# Nanobody design against a Kyrpidia cupin domain

The target is a cupin domain-containing protein from Kyrpidia, and the sequence used may represent just one domain of it.

Target sequence: MEHHRFQMAEELTRRVAQGGPARVIQLSLPAGRVLDKHRVDAHLLAFVLRGRVVFEAFEPGGGPLTLGPAEMIAVGPGVPHRVESLEDAVLALVLVPPRVGEK

The site is a patch of beta strands and their adjoining loops, approached by a nanobody (VHH) of 123 residues.

Starting nanobody: QVQLQESGGGLVQAGGSLRLSCTASGRSISTYIMGWFRQAPGKDREFVAAISMTGGPLDNAGSVKGRFTISRDNAKNTVYLQMNSLKPEDTAVYYCAALRSGYVSSSSNYKYWGQGTQVTVSS

Residues are numbered sequentially along each chain, not by an antibody scheme. Every structure and binding outcome described here is computed rather than measured.

At the outset, the binder's CDR3 pairs backbone to backbone with target Pro64 and Thr66. CDR2 hydrogen-bonds to target Glu84 and packs against Val54, Pro64 and Leu86, the last of which CDR1 also touches. Each trial makes replacements in the binder and is compared with the parent sequence, meaning the best design up to that point.

## Trial 1: Leu58 to Phe and Ser101 to Leu

Leu58 in CDR2 rests against target Val54, while Ser101 in CDR3 only grazes target Thr66. With Phe and Leu in their places, the nanobody is predicted to bind far worse, and the parent stands. No reliable pose emerges, and the loss cannot be assigned to either replacement.

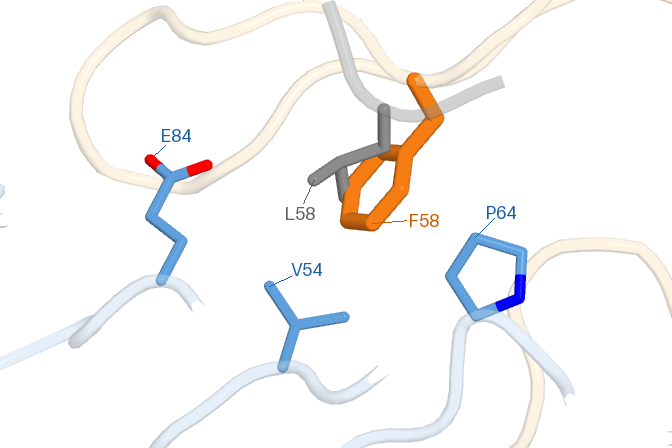
Leu58 to Phe, overlaid on the parent's pose near target Val54, Pro64 and Glu84, with the old side chain gray, the new one orange and target residues blue. Here and below, any dashes link polar atoms that lie close in one sampled model; only those that persist from model to model count as bonds in the text.

## Trial 2: Tyr103 to Phe

Tyr103 in CDR3 lies against target Gly63 and Leu65 and hydrogen-bonds to the backbone of target Gly61. The Phe variant is much less likely to bind, by the model, so Tyr stays. Its placement is uncertain, but since Phe lacks only the hydroxyl, that polar group probably helps seat the ring against the target loop.

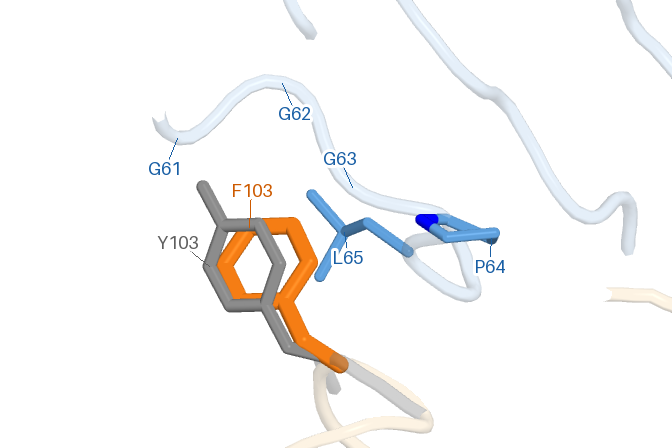
Tyr103 to Phe, overlaid on the parent's pose beside target Gly61 through Leu65.

## Trial 3: Ser52 to Arg

The binder's Ser52, in CDR2, hydrogen-bonds to target Glu84. Arg here is predicted to bind far worse and is discarded. The model finds no convincing complex. Although Arg can form a salt bridge with glutamate, it may be too long for a space that a short hydroxyl already spans.

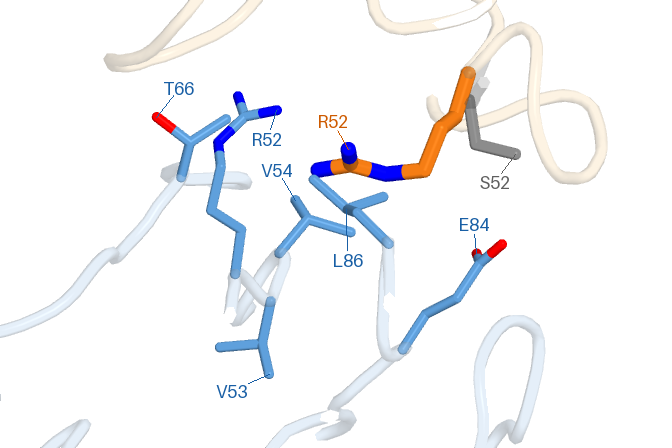
Ser52 to Arg, overlaid on the parent's pose near target Val54, Glu84 and Leu86.

## Trial 4: Ile33 to Phe and Leu99 to Phe

Ile33 in CDR1 packs against target Leu86, and Leu99 in CDR3 brushes target Thr66. With Phe at both, the design is less likely to bind, by the model, and the parent is kept. There is no dependable pose to inspect. Either ring might crowd the interface or disturb the binder's own loops.

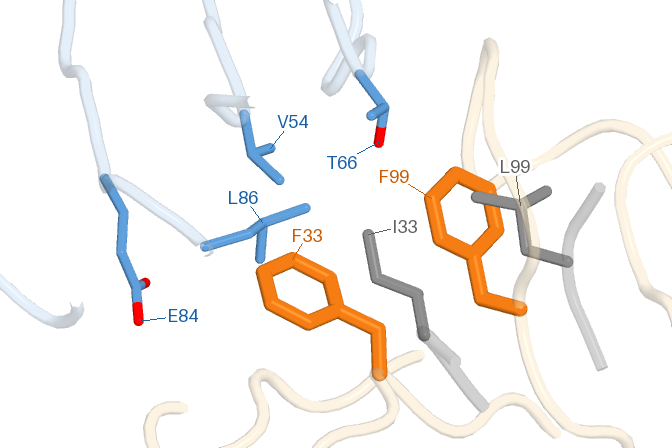
Ile33 to Phe and Leu99 to Phe, with target Val54, Thr66, Glu84 and Leu86.

## Trial 5: Gly102 to Leu

Gly102 in CDR3 hydrogen-bonds through its backbone to target Thr66, including a bond between the two main chains. Leu is predicted to bind much worse and is not adopted. The variant has no settled pose, plausibly because a side chain obstructs the close approach that backbone pairing requires.

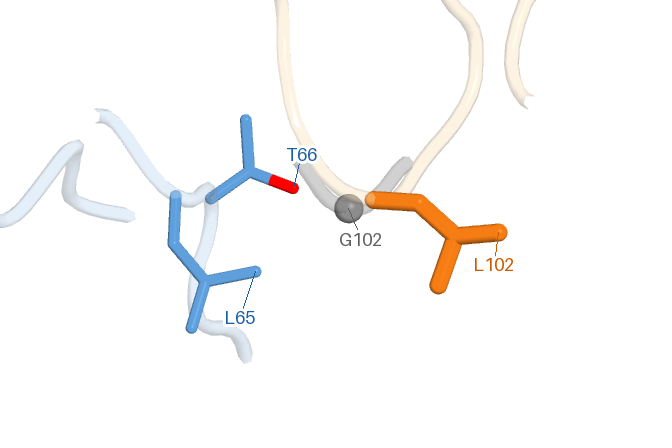
Gly102 to Leu, overlaid on the parent's pose next to target Leu65 and Thr66.

## Trial 6: Gly102 to Ile

The same glycine, bonded to target Thr66, now becomes Ile. By the model, this variant is far less likely to bind, and Gly remains. Again no trustworthy pose results. Beta-branched residues often suit strand pairing, but any such benefit seems outweighed by a lack of room or of backbone freedom.

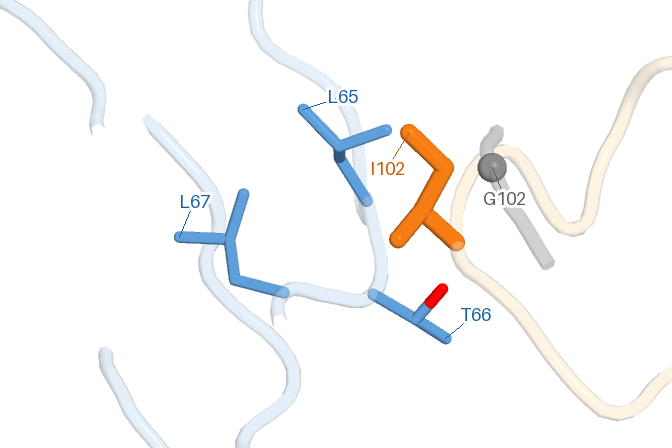
Gly102 to Ile, overlaid on the parent's pose beside target Leu65, Thr66 and Leu67.

## Trial 7: Gly102 to Thr

Thr puts a smaller, polar side chain where Gly102 meets target Thr66. Predicted binding is far worse, leaving the parent unchanged. The model cannot place this variant with confidence either, which suggests that hydrophobicity alone does not explain the results with Leu and Ile.

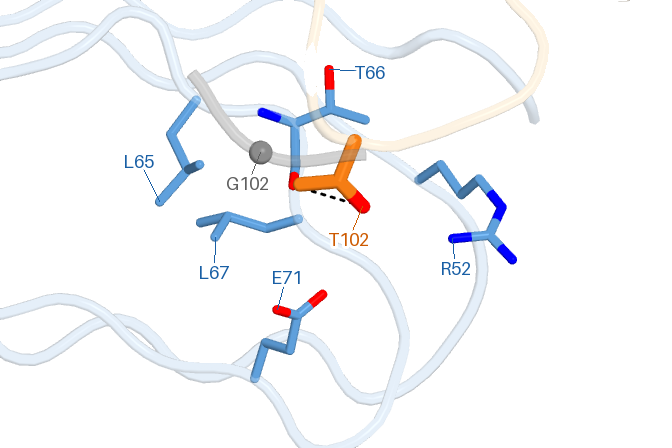
Gly102 to Thr, with target Arg52, Leu65, Thr66, Leu67 and Glu71.

## Trial 8: Leu58 to Trp

Leu58 in CDR2 packs against target Val54. With Trp there, the nanobody is predicted to bind better, and this becomes the parent sequence.

Trp58 keeps the contact with target Val54 and also covers target Pro64. Meanwhile, binder Ile33 loses its packing on target Leu86, and binder Asp59 loses its packing on target Pro64. The broad indole probably more than compensates by spanning two nonpolar residues. Bulk at position 58 is therefore unlikely to be the whole explanation for trial 1.

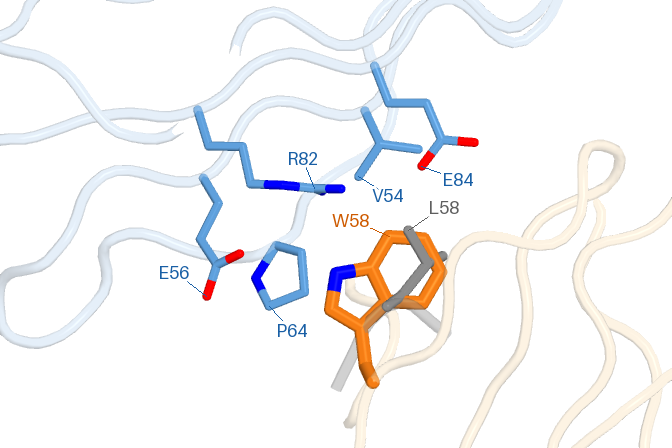
Leu58 to Trp, with target Val54, Glu56, Pro64, Arg82 and Glu84.

## Trial 9: Ile33 to Gln

In the new parent, Ile33 makes only glancing contact with target Val54, Thr66 and Leu86. The Gln variant is far less likely to bind, by the model, so Ile is retained. No clear pose forms, and such light contacts hardly explain so large a loss. An amide may be costly to bury in these largely nonpolar surroundings, or Ile may support the neighboring binder loops.

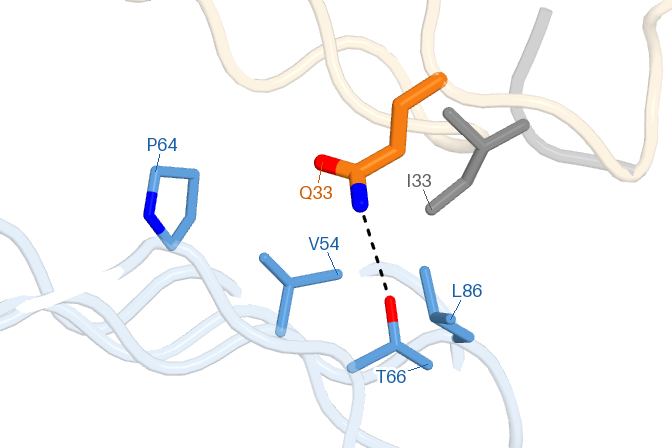
Ile33 to Gln, with target Val54, Pro64, Thr66 and Leu86.

## Trial 10: Gly102 to Ser

Gly102, still bonded through its backbone to target Thr66, is replaced by Ser. The result is predicted to bind far worse and is set aside, with no reliable pose. Since even this small residue fares like Leu, Ile and Thr, the position probably needs either the absence of a side chain or backbone angles that only glycine adopts easily.

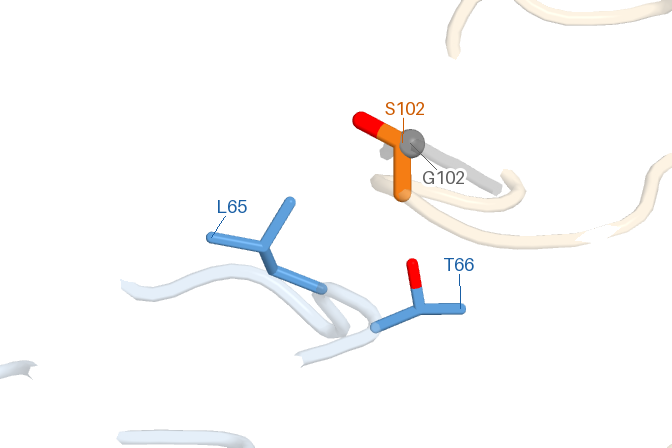
Gly102 to Ser, overlaid on the parent's pose near target Leu65 and Thr66.

## Trial 11: Thr54 to Ile

The binder's Thr54, in CDR2, sits against target Gly32 and hydrogen-bonds to target Glu84. Ile makes binding much less likely, by the model, and Thr stays. The complex is too uncertain to read contacts from. Ile preserves the branching but removes the hydroxyl, probably leaving a nonpolar group against a carboxylate that has lost a partner.

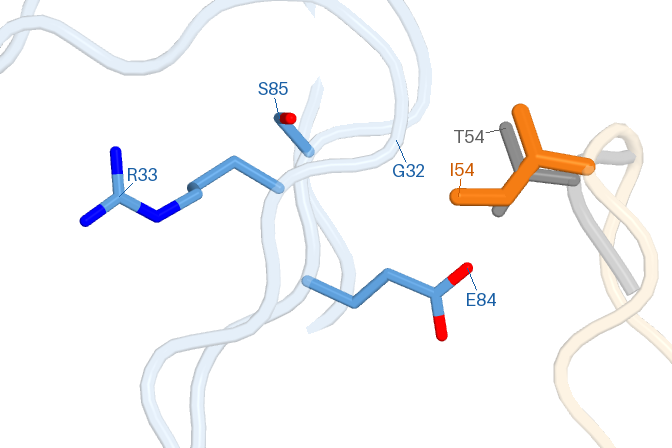
Thr54 to Ile, overlaid on the parent's pose with target Gly32, Arg33, Glu84 and Ser85.

## Trial 12: Thr31 to Asp and Val104 to Ile

Thr31 in CDR1 just reaches target Arg52. Val104 in CDR3 packs against target Pro64 and shares a backbone hydrogen bond with it. Together, Asp31 and Ile104 are predicted to bind far worse, and neither is kept. No credible pose appears. The added charge could disturb CDR1, or the extra carbon could displace the backbone pairing, but this trial cannot separate the two.

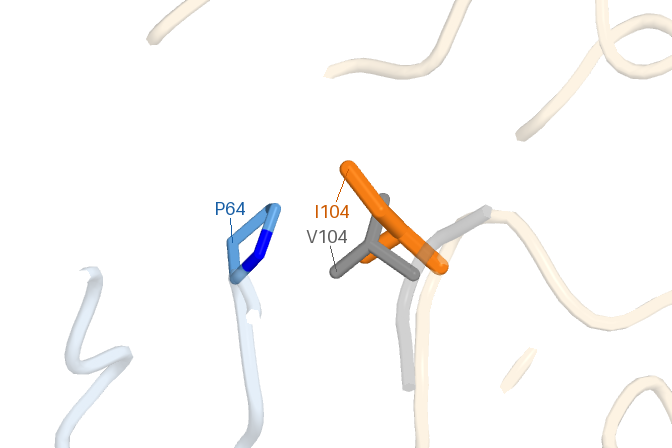
Val104 to Ile, overlaid on the parent's pose beside target Pro64.

## Trial 13: Met53 to Pro

Met53 in CDR2 packs against target Leu86. With Pro, the design is far more likely to bind, by the model, and it takes over as the parent sequence.

Pro53 still touches target Leu86, and the new contacts appear around it. Binder Ile33 now packs against target Val54 and Leu86, and binder Thr54 gains target Val34. The compact, rigid ring probably holds CDR2 in a suitable shape and lets its neighbors settle closer than the long, flexible Met allows.

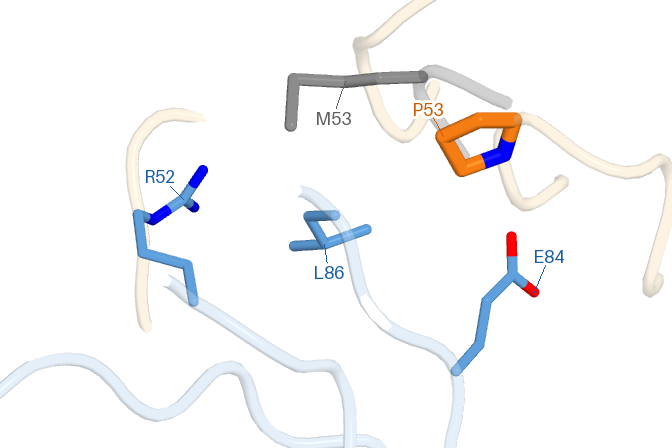
Met53 to Pro, with target Arg52, Glu84 and Leu86.

## Trial 14: Ser28 to Thr

Ser28 in CDR1 has no consistent contact with the target. The Thr variant is predicted to bind about as well as the parent, which is retained. Thr finds no lasting partner either, so its extra methyl group presumably has little to act on.

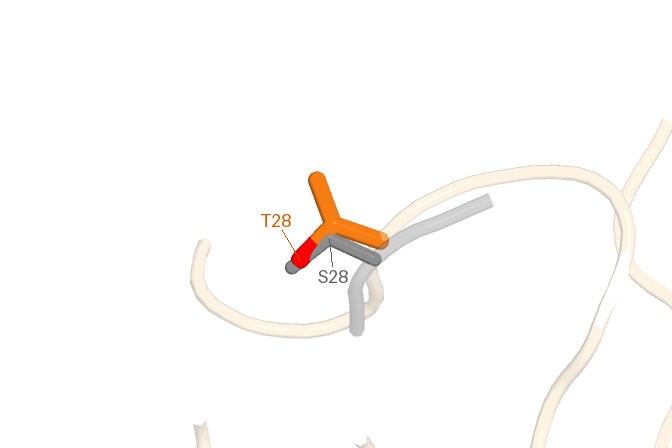
Ser28 to Thr, with no target residue near enough to draw.

## Trial 15: Asp59 to Ser

Asp59 in CDR2 touched target Pro64 in the starting design but has no steady contact in this parent. Replacing it with Ser leaves the design about as likely to bind, by the model, and the parent stands. Ser also stays clear of the target, suggesting that the negative charge here matters little.

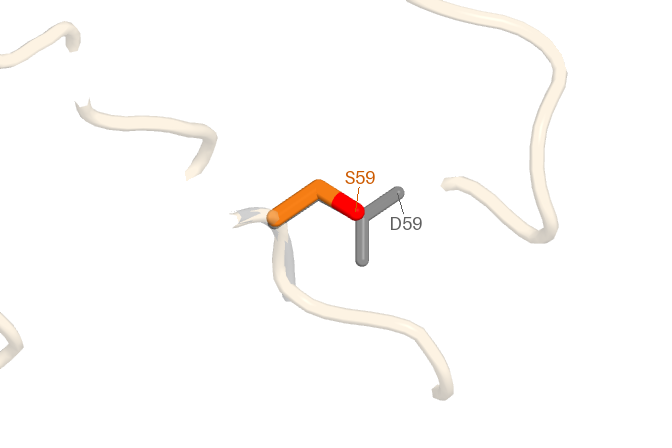
Asp59 to Ser, with no target residue within drawing range.

## Trial 16: Asn109 to Ser

Asn109 belongs to a part of CDR3 that makes no regular contact with the target. With Ser, predicted binding is essentially unchanged, and Asn is kept. The new residue gains no contact, as is reasonable for an exchange of small polar groups outside the interface.

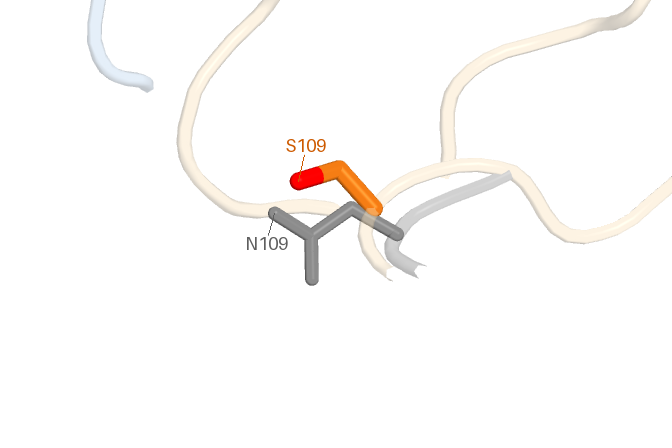
Asn109 to Ser, with no target residue close enough to show.

## Trial 17: Trp58 to Val and Tyr103 to Gln

In this parent, Trp58 packs against target Val54 and Pro64 and also hydrogen-bonds to target Glu56. Tyr103 packs against target Gly63 and Leu65, though its earlier bond to Gly61 is no longer seen. With Val58 and Gln103, the nanobody is predicted to bind far worse, so both aromatics stay. The model settles on no pose. Losing two broad rings probably strips away much of the packing, but their separate shares are unknown.

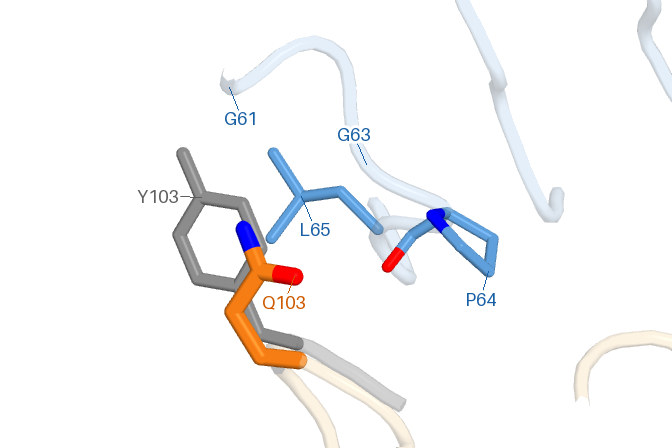
Tyr103 to Gln, with target Gly61, Gly63, Pro64 and Leu65.

## Trial 18: Gly56 to Tyr and Asp59 to Ser

The binder's Gly56, in CDR2, skims target Arg82, while Asp59 has no steady contact. The variant carrying Tyr56 and Ser59 is more likely to bind, by the model, and both replacements enter the parent sequence.

Tyr56 packs against target Arg82, whereas Ser59 remains out of contact. Asp59 to Ser alone made no clear difference on the same parent in trial 15, so Tyr is the likely source of the gain. An aromatic face suits arginine, offering packing and possibly a cation-pi interaction.

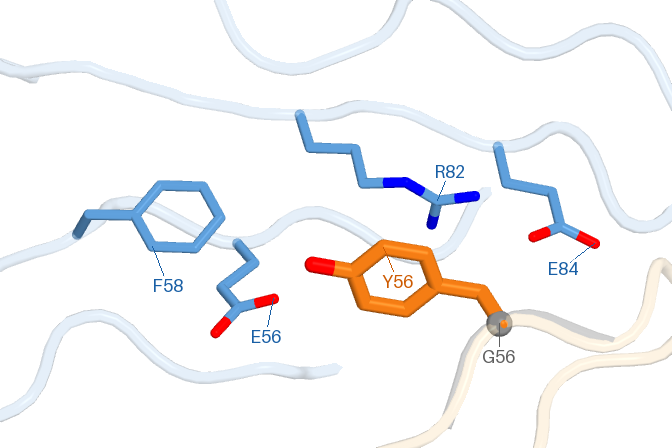
Gly56 to Tyr, with target Glu56, Phe58, Arg82 and Glu84.

## Trial 19: Tyr56 to Pro

The binder's Tyr56, which lies against target Arg82, is replaced by Pro. This variant is predicted to bind much worse, and Tyr is kept. Pro56 still packs against target Arg82, so the mere presence of that contact does not explain the difference. Pro lacks an aromatic face and may strain a stretch of backbone that accommodates both Gly and Tyr.

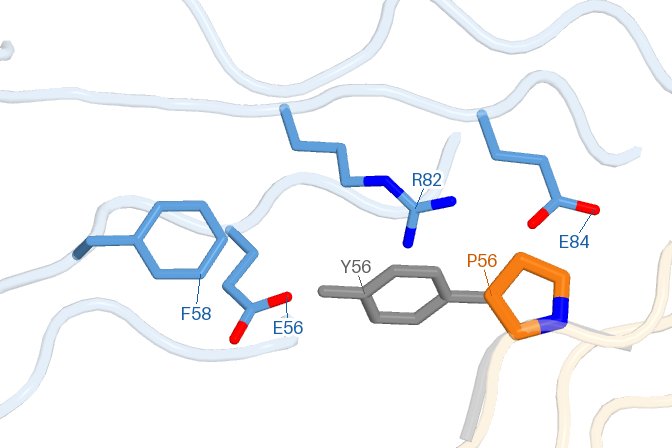
Tyr56 to Pro, with target Glu56, Phe58, Arg82 and Glu84.

## The final design

The best design overall comes from trial 18. It carries Met53 to Pro, Gly56 to Tyr, Leu58 to Trp and Asp59 to Ser, all in CDR2. It is predicted to bind far better than the starting nanobody, and the model is confident in its interface.

Final nanobody: QVQLQESGGGLVQAGGSLRLSCTASGRSISTYIMGWFRQAPGKDREFVAAISPTGYPWSNAGSVKGRFTISRDNAKNTVYLQMNSLKPEDTAVYYCAALRSGYVSSSSNYKYWGQGTQVTVSS

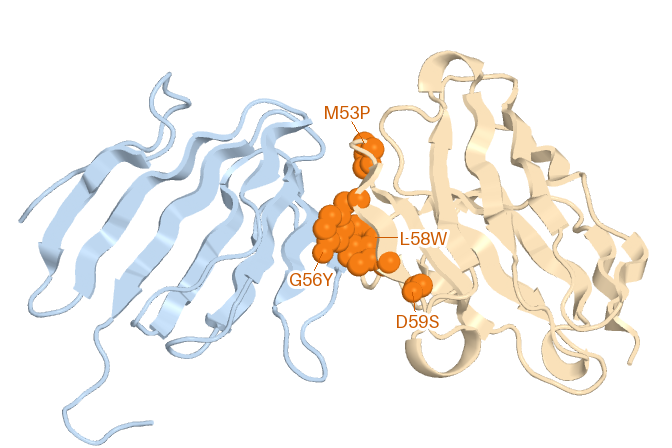
The whole final complex, with the target pale blue, the binder pale orange and the side chains that differ from the start as orange spheres.

## What this target wants from a binder

The predictions favor a CDR3 that pairs closely with the target's backbone. Binder Gly102 bonds to target Thr66, Val104 bonds to and packs against target Pro64, and Tyr103 covers target Gly63 and Leu65. The backbone of binder Arg100 adds a hydrogen bond to target Arg52.

Around target Glu84, they favor small hydroxyl side chains, supplied by binder Ser52 and Thr54. Compact nonpolar residues suit the adjacent patch, with binder Pro53 on target Leu86 and Ile33 on target Val54 and Leu86. Aromatic residues do well where they have a surface to cover: binder Trp58 spans target Val54 and Pro64 while bonding to Glu56, and binder Tyr56 lies against target Arg82.

The predictions argue against adding a side chain at binder position 102, removing the hydroxyl at 54 or 103, or placing Arg at 52, Gln at 33 or Pro at 56. Binder positions 28, 59 and 109 tolerate the modest replacements tried, with little predicted effect on binding.